The target is a G domain-containing protein from Bacteroidota, possibly a single domain of it: MKKAILITGFNNWGKTRIINHANLFNGRNYKWGQTCRINGINSEFIVENHSNDDYVGKNWIKQLQARIKEVEKNQHNENWNLFTALCPSLENNNNFIHLLNDEMFADYEKHLFLIKYKWENHAELIIKNIQSKLHLIPNASSYVIDQDANIANPDDRTDAKTLAIYNILRTIFP

The starting design is a 73-residue minibinder: MSKKLKEAEAKQDKITRKSFIAAVKKWDIKGIRELIYNYEHEPEQFALGPKEFNELLIEDAKKILAEKEKEAQ

Predicted structure:
Amino acid sequence: MKKAILITGFNNWGKTRIINHANLFNGRNYKWGQTCRINGINSEFIVENHSNDDYVGKNWIKQLQARIKEVEKNQHNENWNLFTALCPSLENNNNFIHLLNDEMFADYEKHLFLIKYKWENHAELIIKNIQSKLHLIPNASSYVIDQDANIANPDDRTDAKTLAIYNILRTIFP
Amino acid sequence: MSKKLKEAEAKQDKITRKSFIAAVKKWDIKGIRELIYNYEHEPEQFALGPKEFNELLIEDAKKILAEKEKEAQ
């Protein structure tokens, strides 16, 4: 069964910086028909660093399908999984629950990495709301990537979040 | 979208509303004011459900805030 890694957060919560981070894909060009690797992780990845916030609704689904088709045309090796960004929007045409119920995802394990951002009470409320709704998404798991209040530097906070994600990826891809 | 998913979402929204009210009642006045402010200025980011559902939640939060402000007088 294929796996979908979903770096989950609203715009400006750090999704792109995390995906492009030196300890993940290191700012690599995510070319059509190609896969990428993360050092020490037992998988190749089809990477889309734009979310349903950038390609609204079904256009995000179409973008992912197009990347997959191009890799399938060009690749002999089928050891690949999806790695992309997700906006946990609940608006009608961009509802993340509905998008993850699309037939494209029917045979995927969905791994949502929930990026916790600054507004302590609201961030907690949003994270709990997403977690309470996971049962509405087939084969979904979530992982909270917390904000370390003791780290003042924004780049160091991104480094810490990326390391936490990397360590979980090692357990998903042993 | 299936009828079964829509029914499950509606059921979950009822649970979410009860949990929201219980959580907000525990917050102080400052926290509730920040919640209302954030929803009014960035409603998409702070949404817990569809637009009409979020409007109900914010009305619930405003009622709780008014009661807490009255008790603090």

The site includes the target's helical residues His98, Asn101 and much of the stretch from Asn121 to Leu136, along with loop residues such as Phe10, Trp13 and Trp119. The binder meets it with two helices and nearby loops. All structures and outcomes here come from computation, with no affinity measured.

Each candidate is built from the reference, the best design so far, and compared with it. Mutations are always in the binder, and the residues they touch belong to the target.

The first candidate changes glutamate 9 to lysine and glutamine 45 to glycine. Glu9, in the first helix, hydrogen-bonds to His98, while the loop residue Gln45 lies against Phe10 and Trp119 and hydrogen-bonds to Trp13. Once both mutations are introduced, the binder is predicted to become much weaker. No reliable bound arrangement emerges, and the charge reversal, the lost side chain or both could be responsible.

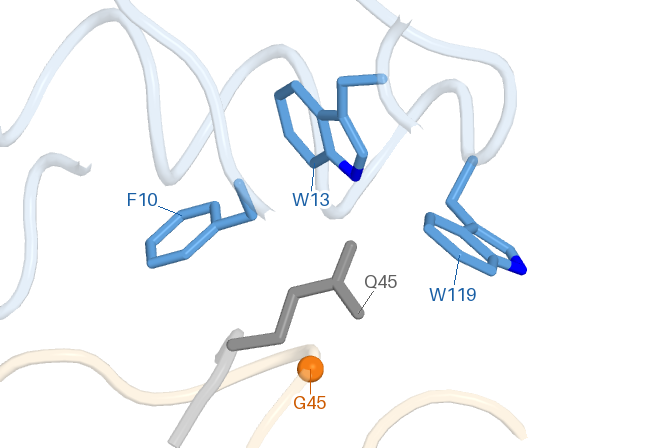
Glutamine 45 to glycine, laid onto the earlier pose near the target's Phe10, Trp13 and Trp119, with the old side chain gray, the new residue orange and the target blue. Each close-up shows one of several predicted models, with close polar atoms joined by dashes; the text follows the consensus of the predictions, so the two can differ.

Asparagine 38 to isoleucine alters a second-helix residue that only grazes Trp119 and His122. For this variant, the modelled interface binds better. Ile38 rests against both rings, which probably suit a branched hydrocarbon better than a small polar amide. The backbone of binder Gln45 also gains a hydrogen bond to His122. This candidate becomes the reference.

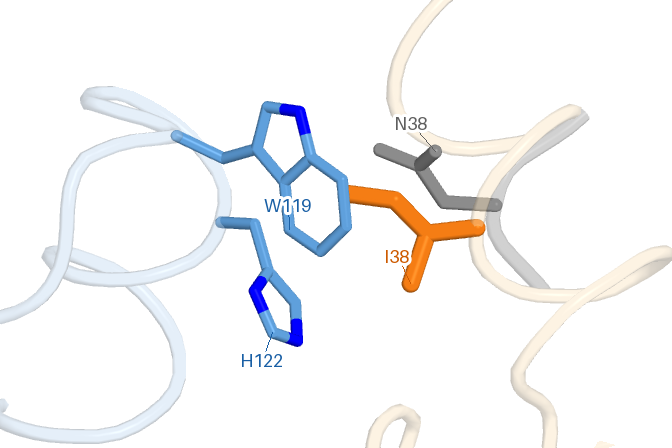
Asparagine 38 to isoleucine, with the target's Trp119 and His122.

Glutamine 45 to methionine comes paired with phenylalanine 46 to glutamine. Gln45 contacts Phe10, Trp13 and His122, whereas Phe46 just brushes His122. Taken together, the mutations appear to disfavor predicted binding. Both new residues make only faint contact, and the hydrogen bonds at position 45 disappear. That loss is a plausible cause, though neither mutation is tested alone.

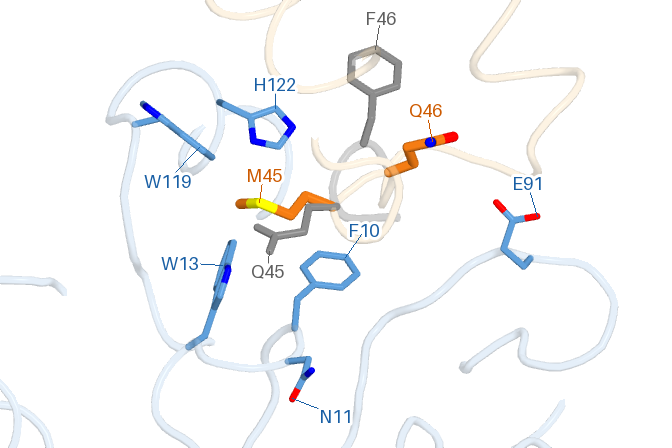
Glutamine 45 to methionine and phenylalanine 46 to glutamine, near the target's Phe10, Trp13, Glu91 and His122.

Aspartate 13, in the first helix, is at the edge of contact with Lys133. When it comes to aspartate 13 to tryptophan, computed binding gets worse. The new ring leans on Lys133, which gains a hydrogen bond to binder Thr16 but loses one to the backbone of binder Leu48. Removing a negative charge near this lysine may cost more than the added surface returns.

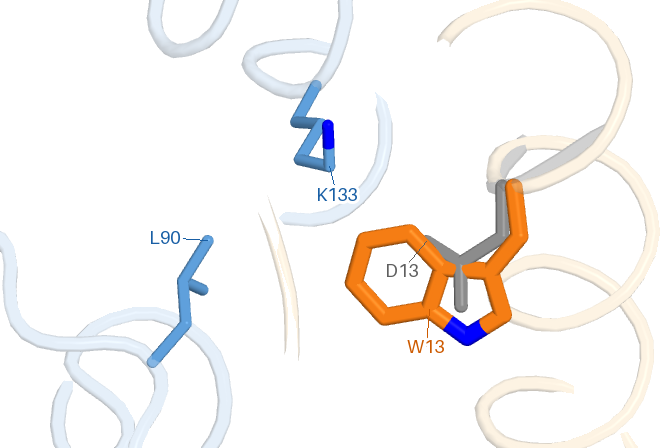
Aspartate 13 to tryptophan, with the target's Leu90 and Lys133.

Another candidate combines glutamate 44 to glutamine with glutamine 45 to proline. Glu44 skims Phe10, and Gln45 touches Phe10 and hydrogen-bonds to Trp13 and His122. Next to the reference, this variant is predicted to bind worse. Gln44 remains peripheral, and Pro45 makes neither hydrogen bond. Proline has no polar side chain or backbone NH and restricts the loop's shape, making it the likelier, though unproven, cause.

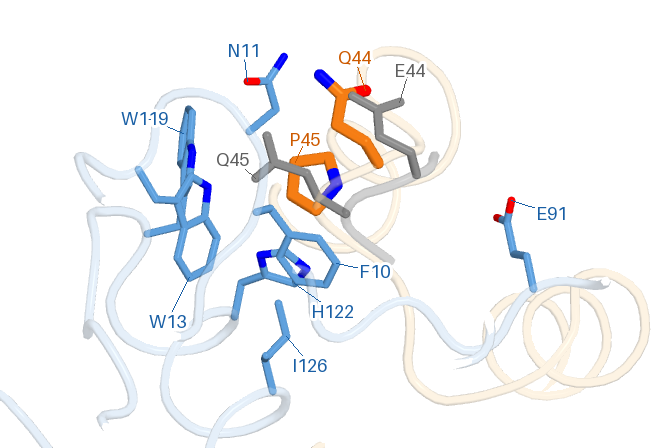
Glutamine 45 to proline and glutamate 44 to glutamine, near the target's Phe10, Trp13, Glu91 and His122.

Glutamate 9 to leucine replaces a side chain that now hydrogen-bonds to both Asn95 and His98. Once it is introduced, the modelled binder is neither noticeably tighter nor weaker. Leu9 settles against Lys133 and Leu136 instead, so nonpolar contact may make up for the lost polar bonds. The reference keeps Glu9.

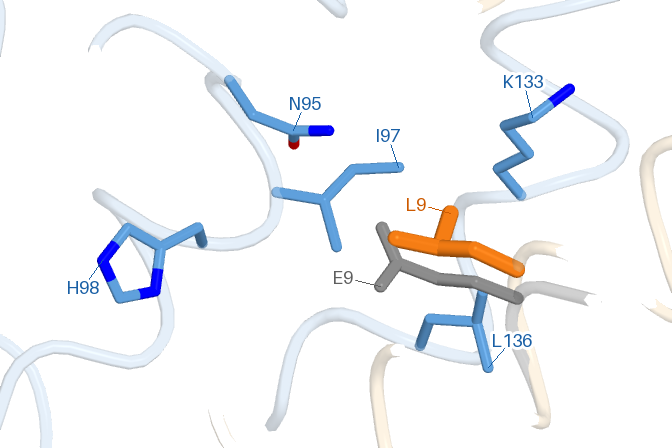
Glutamate 9 to leucine, with the target's Asn95, His98, Lys133 and Leu136.

Alanine 8 to asparagine is tried with glutamate 34 to glutamine. Ala8 lightly touches Leu136, and Glu34, in the second helix, lies along Trp119. For this variant, the predicted interface binds far worse. The binder adopts a different pose, with Asn8 making no lasting contact and Gln34 meeting Phe10, Leu90 and Ile126 and hydrogen-bonding to the backbone of Pro88 and Leu90. New contacts in a shifted pose need not mean a better fit, and which mutation drives the shift is unclear.

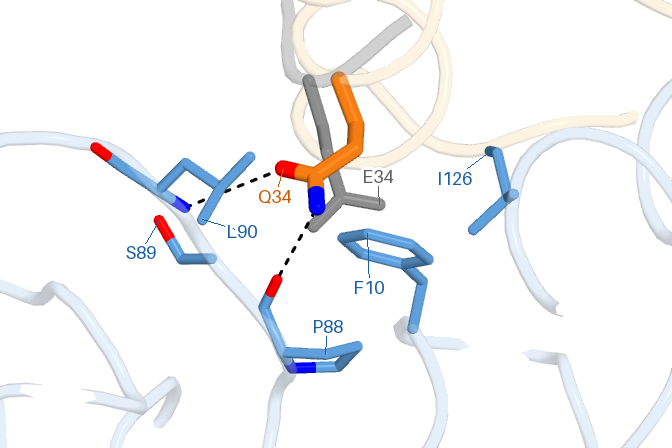
Glutamate 34 to glutamine, with the old binder laid onto the new pose near the target's Phe10, Pro88, Leu90 and Ile126.

Leucine 35 to tyrosine enlarges a second-helix residue seated against His122 and Leu125. Taken on its own, it appears to disfavor computed binding. Tyr35 keeps both partners, but binder Leu48 loses touch with Leu125, suggesting that the larger ring crowds a shared patch.

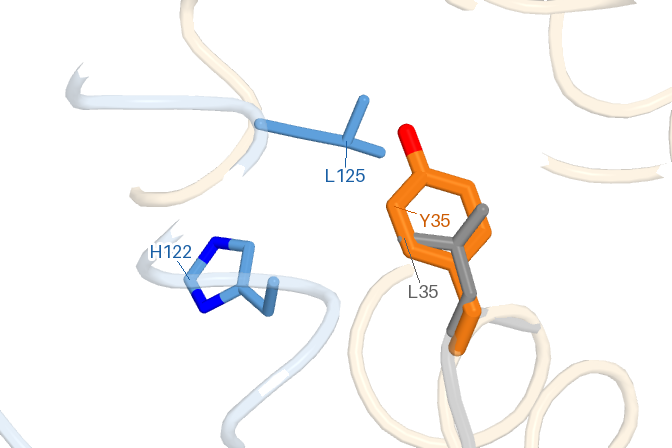
Leucine 35 to tyrosine, with the target's His122 and Leu125.

Glutamine 45 to asparagine shortens the residue touching Phe10, Trp13 and His122 by one carbon. With this mutation, predicted binding gets worse. Asn45 keeps the backbone hydrogen bond to His122 but loses Phe10 and Trp13, probably because its reach is shorter.

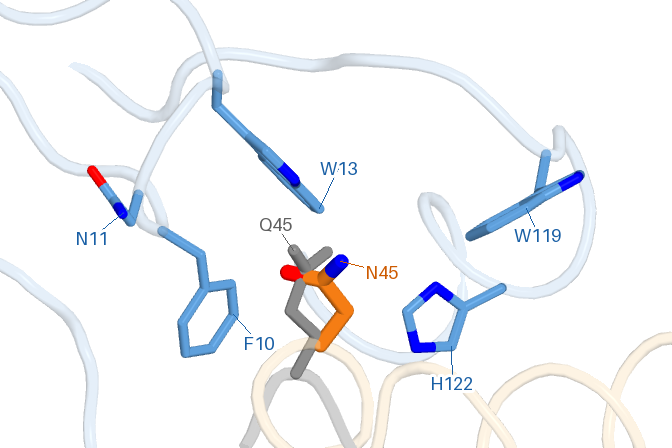
Glutamine 45 to asparagine, near the target's Phe10, Trp13, Trp119 and His122.

Leucine 5 to alanine trims a first-helix side chain that contacts Asn101 and Leu136. Next to the reference, the variant is expected to bind far worse. Ala5 has no stable partner and the pose changes, which suggests that the leucine anchors this end of the helix.

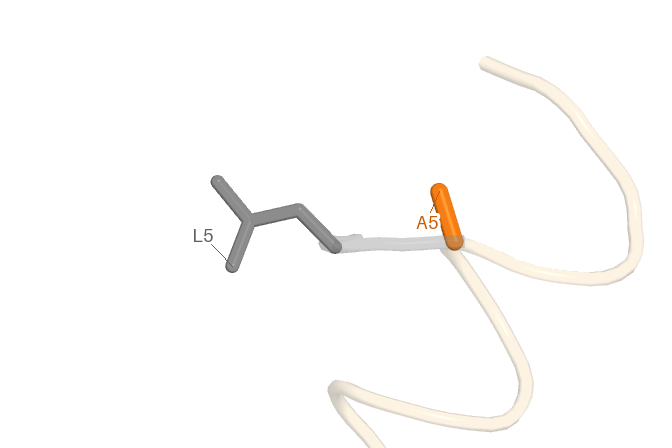
Leucine 5 to alanine, with the old binder laid onto the new pose and no target residue close enough to draw.

Leucine 48 to phenylalanine changes a loop residue that nestles against Leu125, Ile126 and Asn129, with backbone hydrogen bonds to Asn129 and Lys133. Once it is introduced, the binder is predicted to become tighter. Phe48 touches the same residues and even loses the Asn129 hydrogen bond, so the contacts alone do not explain the gain. The ring may simply fill this largely nonpolar patch more completely. This candidate is the new reference.

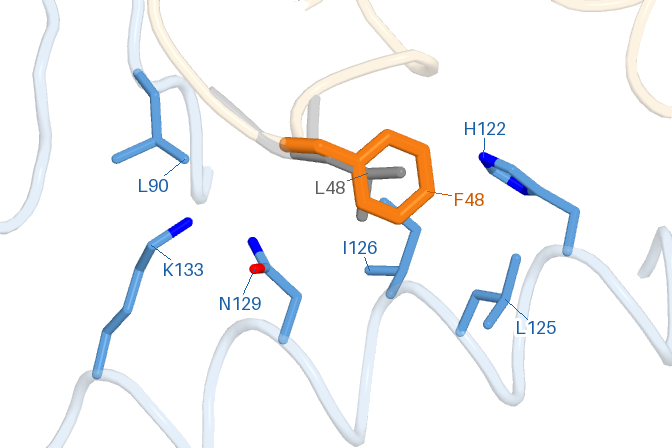
Leucine 48 to phenylalanine, with the target's Leu125, Ile126, Asn129 and Lys133.

Serine 19 to methionine, in the first helix, accompanies phenylalanine 53 to leucine, in the third. Neither original residue has a consistent target contact. For this variant, the modelled interface binds better. Met19 reaches Lys128 and Ser132, while Leu53 stays out of contact. Other contacts shift too, with binder Gln12 gaining a hydrogen bond to His135 and binder Phe48 regaining its bond to Asn129. Methionine's long, flexible chain plausibly extends the interface, but Leu53 could contribute indirectly. Both mutations are carried forward.

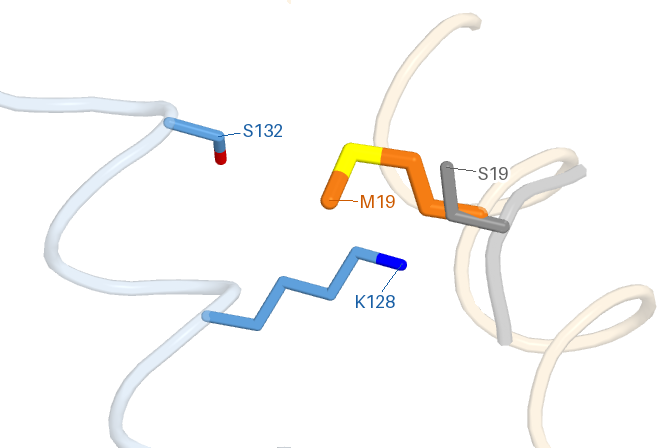
Serine 19 to methionine, with the target's Lys128 and Ser132.

Glutamate 42 to glutamine removes a charge from a loop residue that scarcely meets Trp119. Taken on its own, it appears to be binding-neutral in the prediction. Gln42 is just as marginal, so charge probably matters little here, and the reference stands.

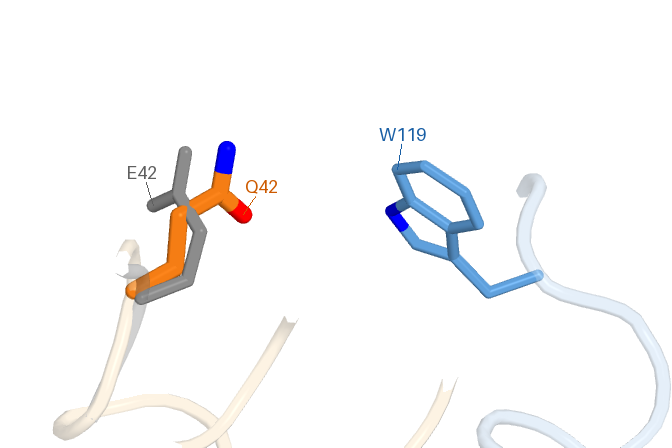
Glutamate 42 to glutamine, with the target's Trp119.

Glutamine 45 to asparagine returns on the updated reference, where Gln45 lies against Phe10 and Trp13 and hydrogen-bonds to Trp13 and His122. This time, computed binding stays about where it was. Asn45 again loses Trp13 and holds His122, but now also retains Phe10, which may explain the milder result. A mutation's effect can depend on the surrounding design. Gln45 is kept.

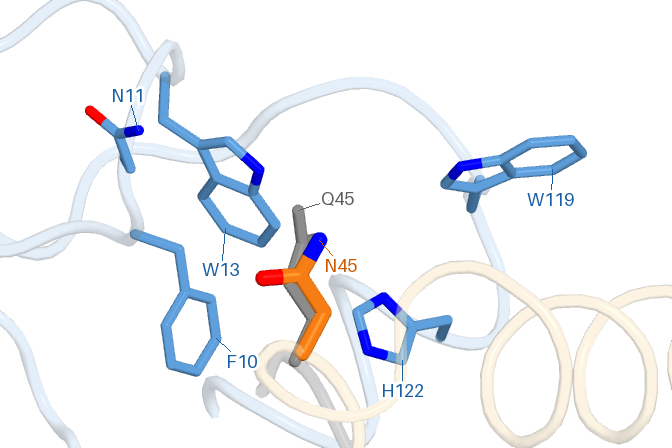
Glutamine 45 to asparagine on the updated reference, near the target's Phe10, Trp13, Trp119 and His122.

Methionine 1 to asparagine is combined with phenylalanine 48 to histidine. Met1 rests on His98, and Phe48 on Leu125, Ile126 and Asn129. Next to the reference, this variant is predicted to bind worse. Asn1 loses its hold on the target, while His48 keeps Leu125, Ile126 and both backbone hydrogen bonds but no longer presses against Asn129. Both mutations swap a hydrophobic side chain for a more polar one, and either could account for the decline.

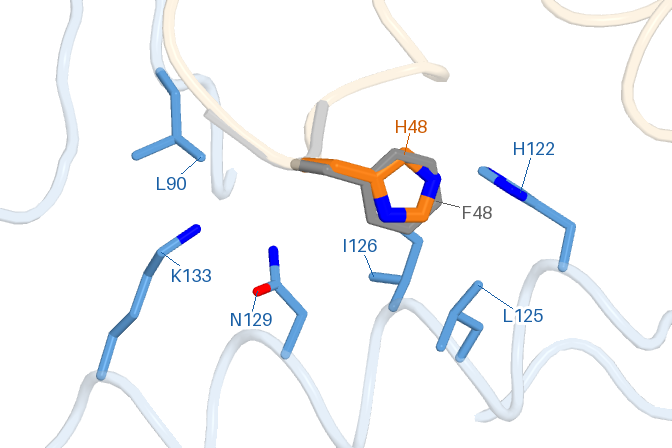
Phenylalanine 48 to histidine, with the target's Leu125, Ile126, Asn129 and Lys133.

The best design carries serine 19 to methionine, asparagine 38 to isoleucine, leucine 48 to phenylalanine and phenylalanine 53 to leucine. It has a confidently modelled interface and is predicted to bind far better than the starting design: MSKKLKEAEAKQDKITRKMFIAAVKKWDIKGIRELIYIYEHEPEQFAFGPKELNELLIEDAKKILAEKEKEAQ

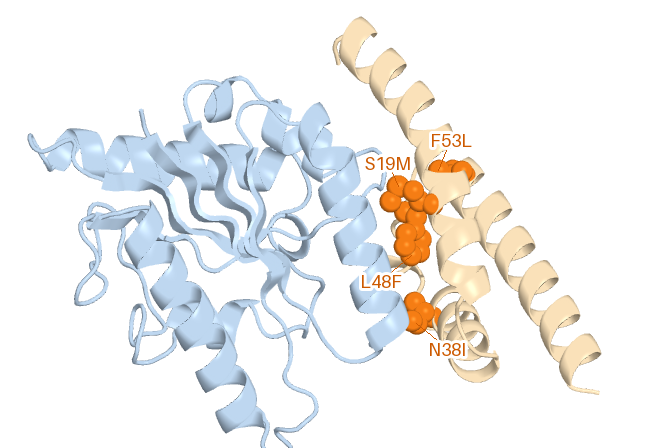
The final complex, with the target pale blue, the binder pale orange and the side chains that differ from the start as orange spheres.

Against this target, the predictions favor well-fitted hydrophobic side chains: binder Leu5 against Asn101 and Leu136, Ile38 against Trp119 and His122, and Phe48 against Leu125 and Ile126. Met19 beside Lys128 and Ser132 probably helps, although it is only tested together with Leu53. Polar contacts complete the interface, with binder Gln12 bonding to Ser132 and His135 and the backbone at position 48 bonding to Asn129 and Lys133. Glutamine is the safest choice at position 45, where it reaches Phe10 and Trp13, while position 9 tolerates leucine and position 42 glutamine.

The predictions argue against shrinking Leu5 to alanine or placing tryptophan at position 13 or tyrosine at 35. On the weaker evidence of paired mutations, they also discourage glycine, proline or methionine at 45, more polar replacements at 1 and 48, and the combination of Asn8 with Gln34.